Side-chain swaps in a minibinder for an N-acetyltransferase domain-containing protein

The target is an N-acetyltransferase domain-containing protein.

Target sequence: MIMRSSPVPTFRAATAADIPAVVALVESAYRGESGLRGWTTESHLLDGQRTDARDVGEAIARPDSLVLLAELDGALVSCCHLEKQDGAAYFGMFAVDPSRQTGGIGKQVIAEAERVARERWGVDRMRMTVIVQREELIAFYERRGYARTGQSKPFPYGDERFGIPRRDDLRFEVLEKPLAEVLA

Starting binder: SEEELEDLIDDALEFMHATDNAIPRGGDARAILKLIKEKMEEAKRQGIPRLFILFKKHYEFIQEISGVKEQ

This is the structural model for those sequences.
């Protein structure tokens, strides 16, 4: 007999004491320090220096921002960034510890992020950005109750240190989901 | 099982989302491409063609949006 053995993570908001663990998780998930760059900010503007673990600390400390932690058996296995903007919550970067054999953690993290945004900030919408050409990603989020808003944000074509895109039509689409429960 | 496969596909899509968005925010495209290659190899070792194909498409897309060529 095979049991279903995917345990449900517990969730909490990060504090400053969690910064080293969050940094380690993101580095592990992205196989190096470079994955940390850009993880916690939605700014398309590069400020002339590479982002680093300071961005994690700022995301934890800033008002209207939090890093949500998912733990299994007392160990940090996943995190994401949430930020309140323009009366809505913004789902940011997501990381999963690659050493864990837990499928489906991402949808649990998103669901908890939605609940926390409603409880903590009283917002009634969750937003995210997806590159408009990524039809499979948009379809995935549409199956989870997100919808295209028609609002786009520019793709920042500019930092030659990281390469120059091979196409000129890139944009972000803003997807949005109502957080109030829809009653039958 | 099919549910376990769909959970793996979902997790892969979330990884693709995160790495897509990292590129314009200063993420290191070469490091990300290397990581995608490792995930392709793991999917191959596990015998999961849907996952392999998904990561291969992601690799090609990251090359396009970053301009980075392999090698």
């Amino acid at each position: 007999m095979i049991m279903r053995s995917s345990p449900v993570p517990t969730f909490r908001a990060a504090t400053a004491a969690d910064i080293p663990a969050v940094v380690a998780l993101v580095e592990s998930a992205y196989r190096g320090e470079s994955g940390l760059r850009g993880w916690t900010t939605e700014s398309h503007l590069l400020d002339g220096q590479r982002t680093d673990a300071r961005d994690v600390g700022e995301a934890i400390a800033r008002p209207d921002s939090l890093v949500l932690l998912a733990e299994l058996d007392g160990a940090l296995v996943s995190c994401c960034h949430l930020e309140k903007q323009d009366g809505a919550a913004y789902f940011g970067m997501f990381a999963v510890d690659p050493s864990r054999q837990t499928g489906g953690i991402g949808k649990q993290v998103i669901a908890e992020a939605e609940r926390v945004a409603r409880e903590r900030w009283g917002v009634d919408r969750m937003r995210m950005t997806v590159i408009v050409q990524r039809e499979e990603l948009i379809a995935f989020y549409e199956r989870r109750g997100y919808a295209r808003t028609g609002q786009s944000k520019p793709f920042p074509y500019g930092d030659e240190r990281f390469g120059i895109p091979r196409r000129d039509d890139l944009r972000f689409e803003v997807l949005e989901k109502p957080l109030a429960e829809v009653l039958a | 099982s099919e549910e376990e496969l769909e959970d793996l596909i979902d997790d892969a899509l979330e990884f693709m989302h995160a790495t897509d968005n990292a590129i314009p925010r200063g993420g290191d495209a070469r490091a990300i491409l290397k990581l995608i290659k490792e995930k392709m190899e793991e999917a191959k070792r596990q015998g999961i063609p849907r996952l392999f194909i998904l990561f291969k498409k992601h690799y090609e897309f990251i090359q396009e949006i970053s301009g980075v060529k392999e090698q």

Every structure here, and every gain, loss or lack of change in binding, is a computed estimate rather than a measurement.

1. The first mutant swaps binder aspartate 11 to lysine and methionine 16 to tyrosine. Asp11 lies against target Gly103 and hydrogen-bonds to the Gly104 backbone, while Met16 only grazes the target. Predicted binding is much worse, so the starting design remains the current lead. Lys11 loses the hydrogen bond and brings positive charge near target Arg4, both plausible costs, though Tyr16 may contribute.

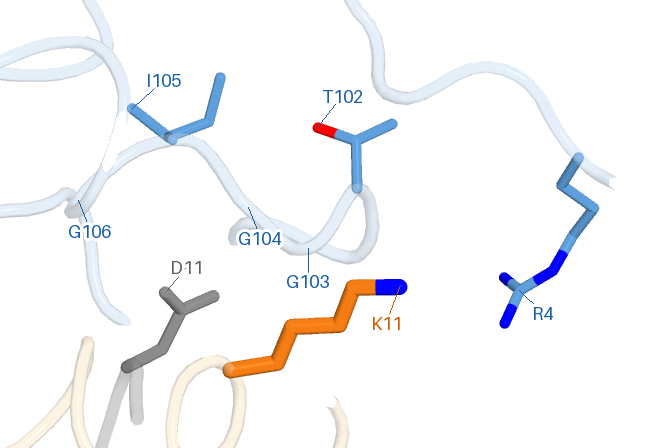
Aspartate 11 to lysine, with the old side chain gray, the new one orange and target residues, including Arg4 and Gly104, blue. Dashes in these pictures mark polar contacts in a single prediction; the text follows the consensus of the predictions, so the two can differ.

2. Binder glutamate 14 goes to tyrosine and histidine 58 to glutamate. Glu14 contacts target Phe94, Gly106, Ile110 and Phe140, and His58 hydrogen-bonds to target Arg134. The modelled interaction gets weaker, and the pair is dropped. Tyr14 meets target Met93, Val96, Gly106 and Val109, and Glu58 forms a salt bridge with Arg134. However, the binder shifts and its Asn21 loses hydrogen bonds to target Thr129, which may outweigh those gains.

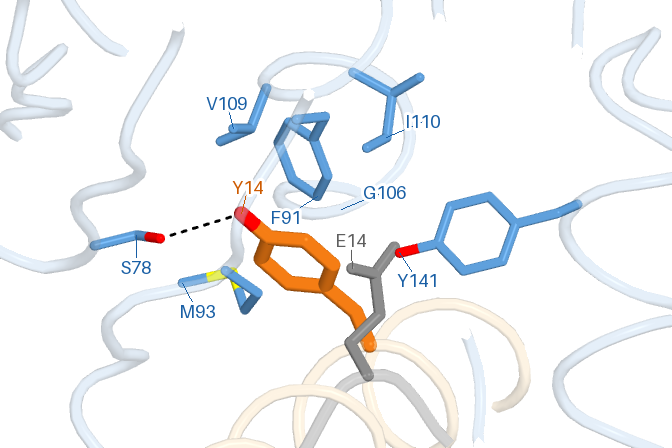
Glutamate 14 to tyrosine, with target Met93, Gly106 and Val109.

3. Binder glutamate 14 to tyrosine returns, now with alanine 18 to glutamine. Ala18 scarcely reaches target Tyr30, Met93 and Phe94. This mutant is predicted to bind better and becomes the current lead. Tyr14 lies among target Phe94, Gly106, Lys107, Ile110, Phe140 and Tyr141, largely nonpolar surroundings that probably suit a ring better than a carboxylate. Gln18 contacts target Tyr30, Phe94 and Ala95 and hydrogen-bonds to the Val96 backbone. Tyr14 sits differently than in mutant 2, so its value may depend on the accompanying swap.

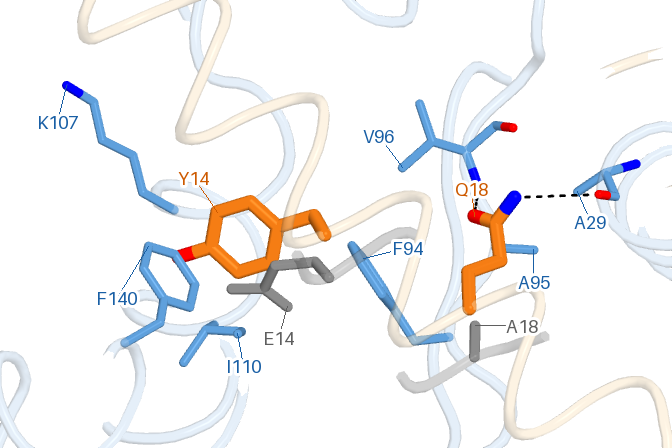
Glutamate 14 to tyrosine and alanine 18 to glutamine, with target Phe94, Val96, Ile110 and Phe140.

4. The binder swaps are alanine 31 to arginine, phenylalanine 61 to tryptophan and isoleucine 65 to valine. Ala31 touches target Arg31, Phe61 covers target Ile131, Gln133 and Arg134, and Ile65 meets target Leu170. Predicted binding is about the same, and the lead stays. Binder Arg31 pairs with target Glu33 and Trp61 reaches Leu170, but binder Pro24 leaves target Phe155, Pro156 and Phe172, perhaps cancelling the gains.

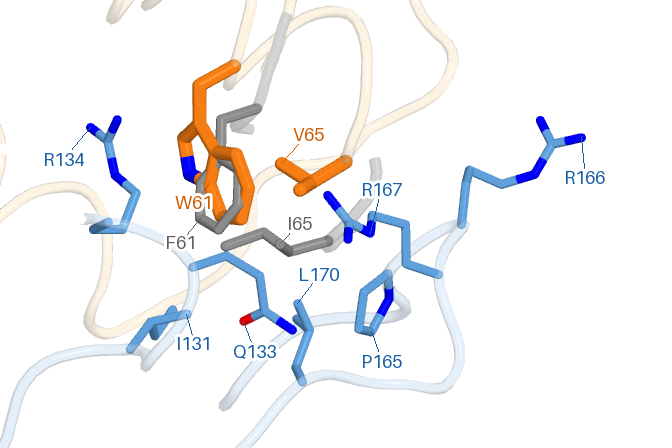
Phenylalanine 61 to tryptophan and isoleucine 65 to valine, with target Ile131, Arg166 and Leu170.

5. Binder alanine 31, which rests against target Arg31, goes to tyrosine. The swap is predicted to strengthen binding and joins the current lead. Tyr31 lies along target Tyr30, Arg31 and Gly32 and hydrogen-bonds to the Ser28 backbone. The gain probably comes from a broad ring with a polar tip reaching surface that a methyl group cannot.

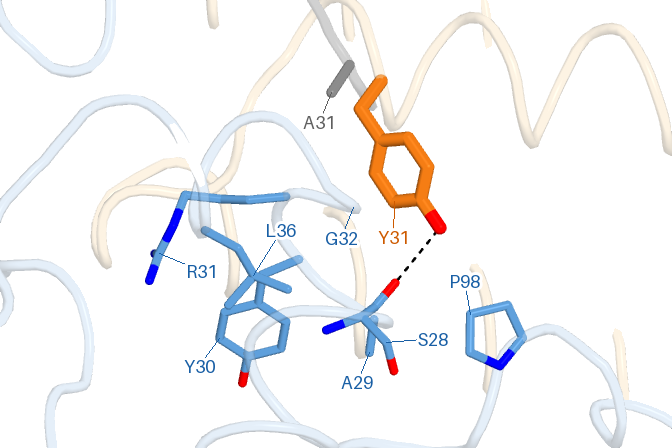
Alanine 31 to tyrosine, with target Ser28, Tyr30, Arg31 and Gly32.

6. This mutant takes binder asparagine 21 to glutamate, alanine 29 to proline and isoleucine 65 to valine. Asn21 hydrogen-bonds to the backbone and side chain of target Thr129, Ala29 has no lasting contact, and Ile65 touches target Leu170. The set is predicted to be harmless, with no clear gain, and is not kept. Pro29 and Val65 pick up target Phe162 and Phe155 respectively, possibly offsetting the backbone bond that Glu21 loses.

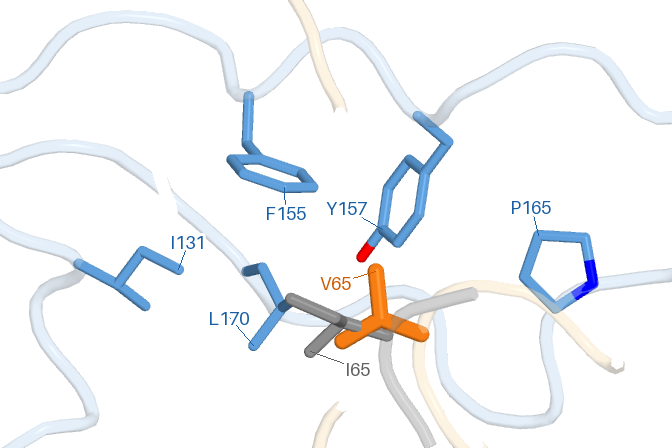
Isoleucine 65 to valine, with target Phe155 and Leu170.

7. Binder methionine 16 goes to lysine, aspartate 20 to serine and tyrosine 31 to glutamate. Met16 touches target Glu136, Asp20 contacts target Ile131 and salt-bridges Arg134, and Tyr31 covers the target loop around Arg31. Predicted binding is far worse, and all are discarded. Lys16 pairs with Glu136 but sits near the like-charged Arg134, while Ser20 and Glu31 hardly reach the target. Any of these changes could be responsible.

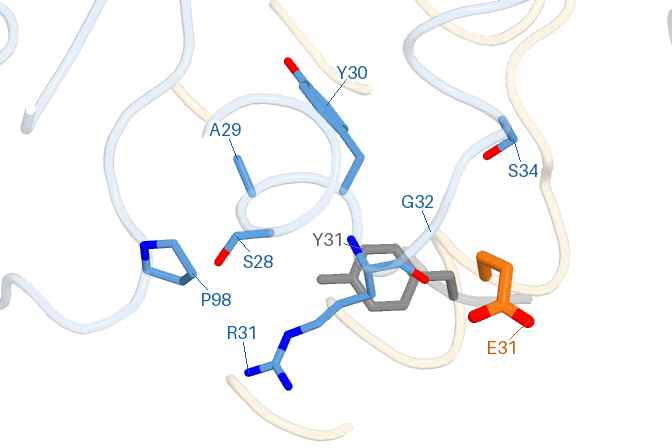
Tyrosine 31 to glutamate, with target Tyr30, Arg31 and Gly32.

8. Proline 24, in a binder loop against target Phe155, Pro156 and Phe172, goes to valine. The modelled interaction is essentially unchanged, so proline stays. Val24 touches the same residues, suggesting that either small nonpolar side chain can serve this patch.

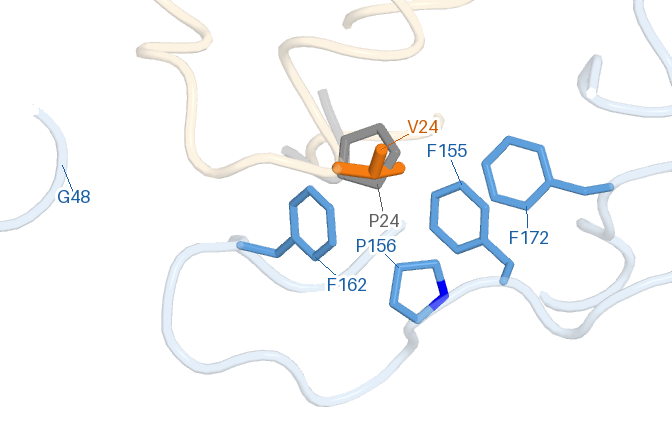
Proline 24 to valine, with target Phe155, Pro156 and Phe172.

9. The binder swaps are leucine 13 to phenylalanine, glycine 26 to tyrosine and isoleucine 32 to leucine. Leu13 contacts target Leu137 and Phe140, the Gly26 backbone hydrogen-bonds to target Arg31, and Ile32 skims target Tyr30. The mutant is predicted to bind about equally well and is set aside. Phe13 adds target Glu136, Tyr26 adds target Val26 and Tyr30, and Leu32 settles against Tyr30. The contacts do not explain the lack of gain.

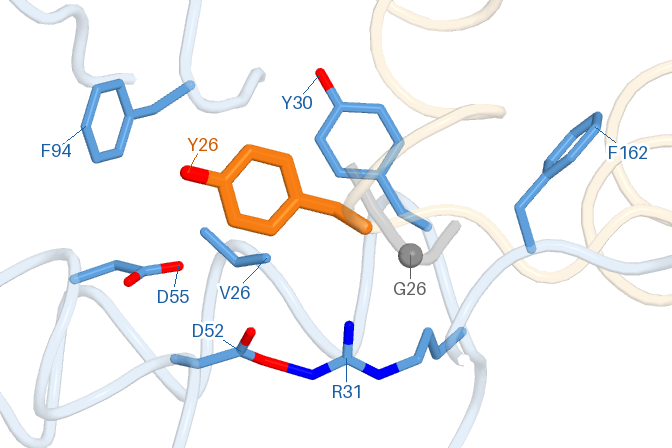
Glycine 26 to tyrosine, with target Val26, Tyr30 and Arg31.

10. Binder glutamate 4 and histidine 17 each go to tyrosine. Glu4 brushes target Arg4, while His17 contacts target Val130 and Leu137 and hydrogen-bonds to Tyr141 and the Thr129 backbone. The pair is predicted to weaken binding and is dropped. Tyr4 rests on Arg4, and Tyr17 reaches target Phe91 and Phe94 but lacks the histidine's hydrogen bonds. Their loss is a likely cause, though neither swap is tested alone.

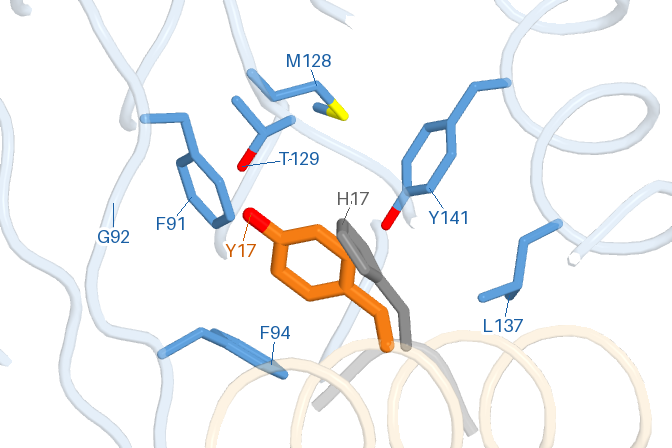
Histidine 17 to tyrosine, with target Phe91, Phe94, Thr129 and Tyr141.

11. This mutant takes binder leucine 13 to tyrosine, histidine 58 to glutamate and tyrosine 59 to phenylalanine. Leu13 lies on target Leu137 and Phe140, His58 hydrogen-bonds to target Arg134, and Tyr59 makes no consistent target contact. The modelled interaction gets stronger, and all three enter the current lead. Tyr13 extends to target Glu136, Glu58 salt-bridges Arg134, and Phe59 stays out of the interface. Broader coverage and charge pairing may both help, although Glu58 was also part of the unsuccessful mutant 2.

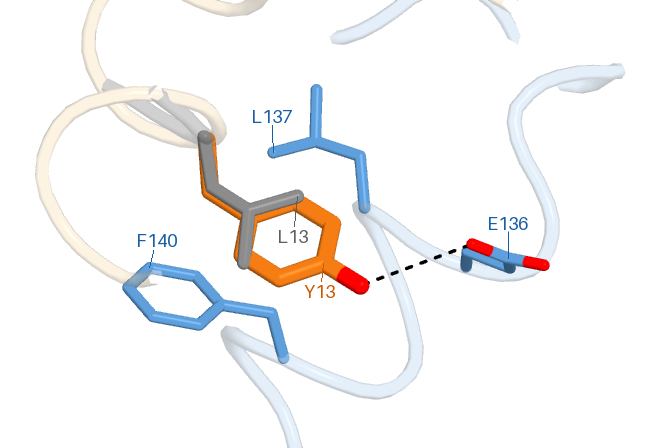
Leucine 13 to tyrosine, with target Glu136, Leu137 and Phe140.

12. Binder tyrosine 13, against target Glu136, Leu137 and Phe140, goes back to leucine. The reversal is predicted to be very harmful, so Tyr13 matters in this lead and stays. Leu13 touches the same residues, but the binder shifts and its Tyr14 loses target Lys107, Phe140 and Tyr141. Tyr13 may help seat the helix. Phenylalanine brought no gain within mutant 9, so the hydroxyl or the accompanying swaps may matter too.

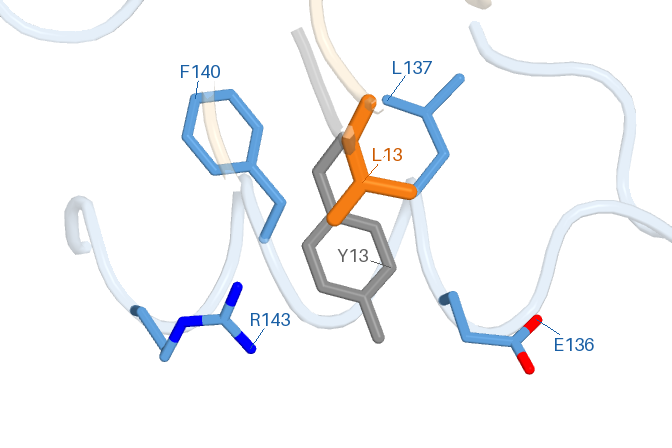
Tyrosine 13 to leucine, with target Glu136, Leu137, Phe140 and Arg143.

13. Binder glutamine 18 goes to leucine. Gln18 contacts target Tyr30, Phe94 and Ala95 and hydrogen-bonds to the Val96 backbone. Predicted binding weakens sharply, and glutamine is retained. Leu18 fits against target Ala29, Tyr30 and Ala95, but its side chain cannot hydrogen-bond. The site apparently needs a partner for its backbone as well as bulk.

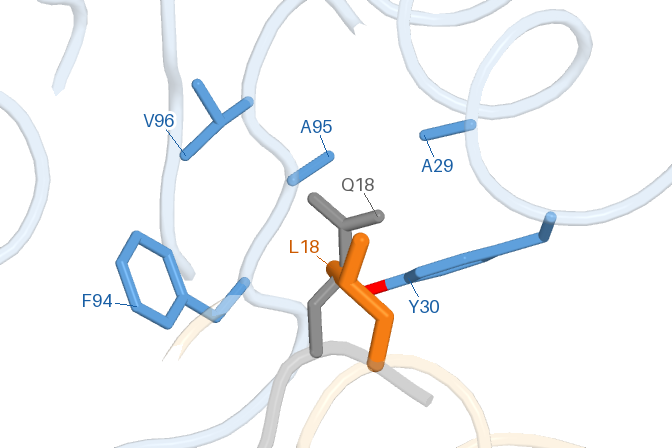
Glutamine 18 to leucine, with target Tyr30, Ala95 and Val96.

14. The binder swaps are asparagine 21 to glutamine, tyrosine 31 to arginine and serine 66 to threonine. In the current lead, Asn21 hydrogen-bonds to the target backbone at Met93 and Phe94, and Tyr31 at Ser28. Ser66 touches target Phe162 and pairs backbone to backbone with Ile164. The mutant is predicted to bind much worse and is discarded. Binder Arg31 salt-bridges target Glu33, but the binder shifts, and Gln21 and Thr66 keep only glancing contact. Lost backbone bonds probably contribute.

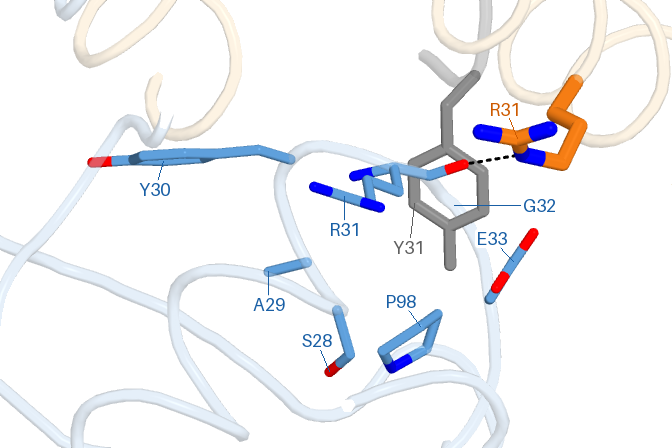
Tyrosine 31 to arginine, with target Ser28, Arg31 and Glu33.

15. Binder tyrosine 14 goes to threonine and tyrosine 31 to aspartate. Tyr14 sits among target Phe94, Ile110, Phe140 and their neighbours, and Tyr31 spans target Tyr30 to Gly32. The modelled interaction gets far weaker, so both tyrosines stay. Thr14 retains only target Phe94 and Gly106, while Asp31 salt-bridges target Arg31 and hydrogen-bonds to Ser34. These polar links seemingly cannot replace the surface the rings covered.

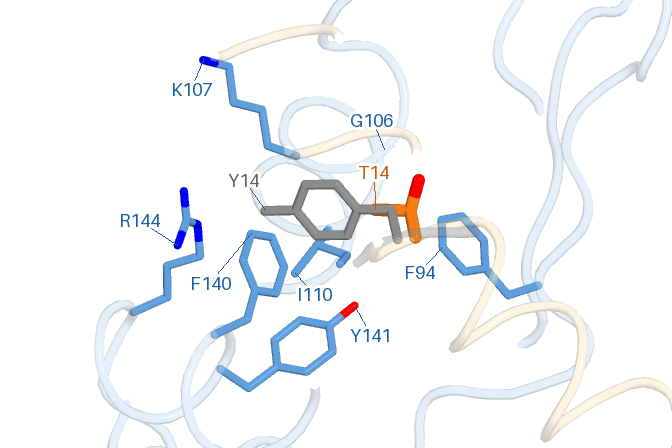
Tyrosine 14 to threonine, with target Phe94, Gly106, Ile110 and Phe140.

16. This mutant takes binder tyrosine 13 to isoleucine and lysine 69 to glutamate. Tyr13 covers target Glu136, Leu137 and Phe140, and Lys69 grazes target Arg166. The pair is predicted to weaken binding greatly and is dropped. Ile13 keeps the same neighbours and Glu69 has no stable partner, but the binder shifts and its Asp20 loses packing against target Val130 and Arg134. As in mutant 12, an aliphatic residue may seat the helix less well.

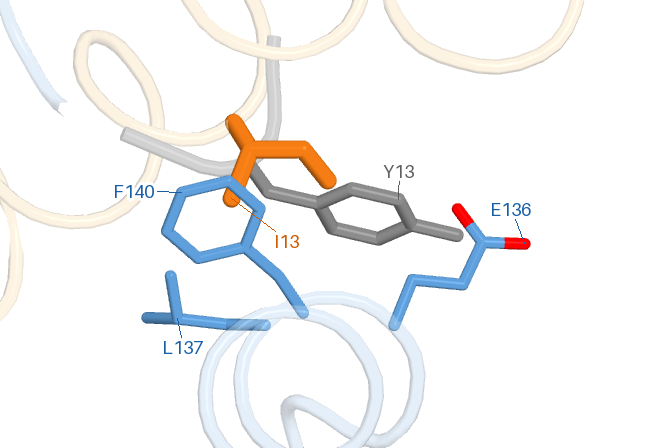
Tyrosine 13 to isoleucine, with target Glu136, Leu137 and Phe140.

17. Binder serine 66, which touches target Phe162 and bonds to the Ile164 backbone, goes to threonine alone. The swap is predicted to be very harmful and is not kept. Thr66 loses those contacts and the binder moves, with its His17 leaving target Phe91 and Met128. The added methyl may crowd the site or alter the backbone geometry. This swap could by itself account for the result of mutant 14.

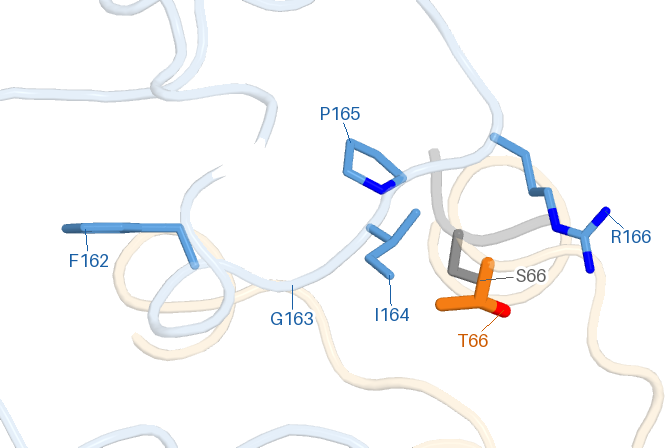
Serine 66 to threonine, with target Phe162, Ile164 and Arg166.

18. Binder glutamate 4 goes to arginine and lysine 57 to tyrosine. Glu4 now skims target Met3, and Lys57 salt-bridges target Glu136. Predicted binding is much worse, and the lead stays. Arg4 of the shifted binder hydrogen-bonds to the target Thr102 backbone, while Tyr57 finds no lasting partner. The lost salt bridge, a pull from the new arginine, or both may be responsible.

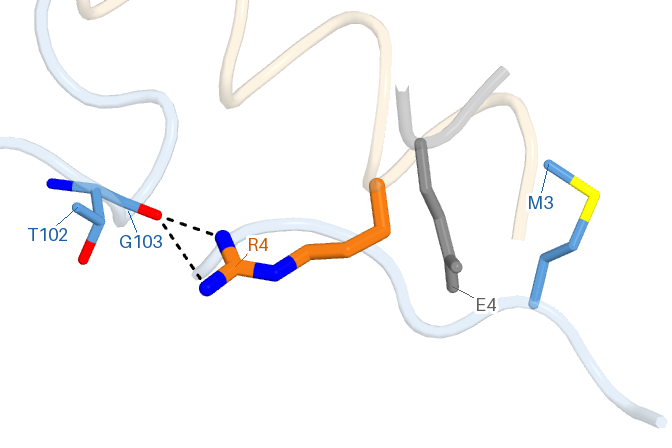
Glutamate 4 to arginine, with target Met3, Thr102 and Gly103.

The best design overall is mutant 11, predicted to bind far better than the start. It carries the new residues Tyr13, Tyr14, Gln18, Tyr31, Glu58 and Phe59.

Final binder: SEEELEDLIDDAYYFMHQTDNAIPRGGDARYILKLIKEKMEEAKRQGIPRLFILFKKEFEFIQEISGVKEQ

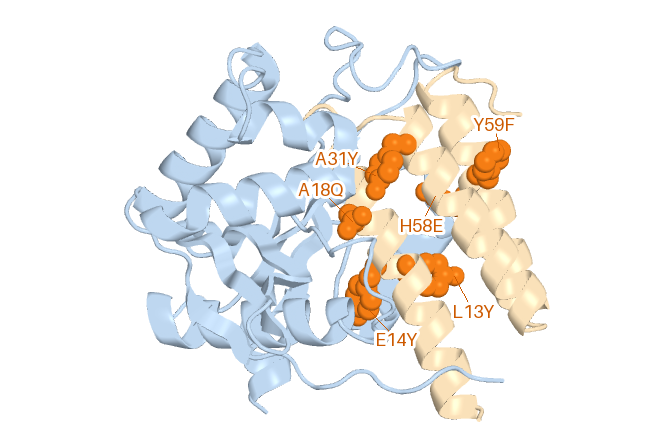
The final complex, with the target pale blue, the binder pale orange and side chains that differ from the start as orange spheres.

The predictions favor a binder whose first helix combines aromatic bulk with well-placed hydrogen bonds. Single swaps support tyrosine at binder position 13, over target Leu137 and Phe140, and glutamine at 18, reaching the target Val96 backbone. Evidence from combined swaps is less direct for binder Tyr14 in the nonpolar site by target Ile110, His17 bonded to target Thr129 and Tyr141, and Asp20 paired with target Arg134. Binder Asn21 adds bonds to the target backbone, though its own contribution is unresolved.

Elsewhere on the binder, single swaps favor tyrosine at 31, against target Tyr30 to Gly32, and a small serine at 66, beside target Phe162 and Ile164. Binder Lys57 and Glu58 complement the charges of target Glu136 and Arg134, though neither is tested alone. Binder position 24 accepts proline or valine.

The predictions argue against leucine or isoleucine at binder position 13, leucine at 18 and threonine at 66. More tentatively, they disfavor lysine at 11, tyrosine at 17, a small residue at 14 and a charged replacement for Tyr31. Extra contacts alone often bring no predicted gain, particularly when they come at the cost of hydrogen bonds to the target backbone.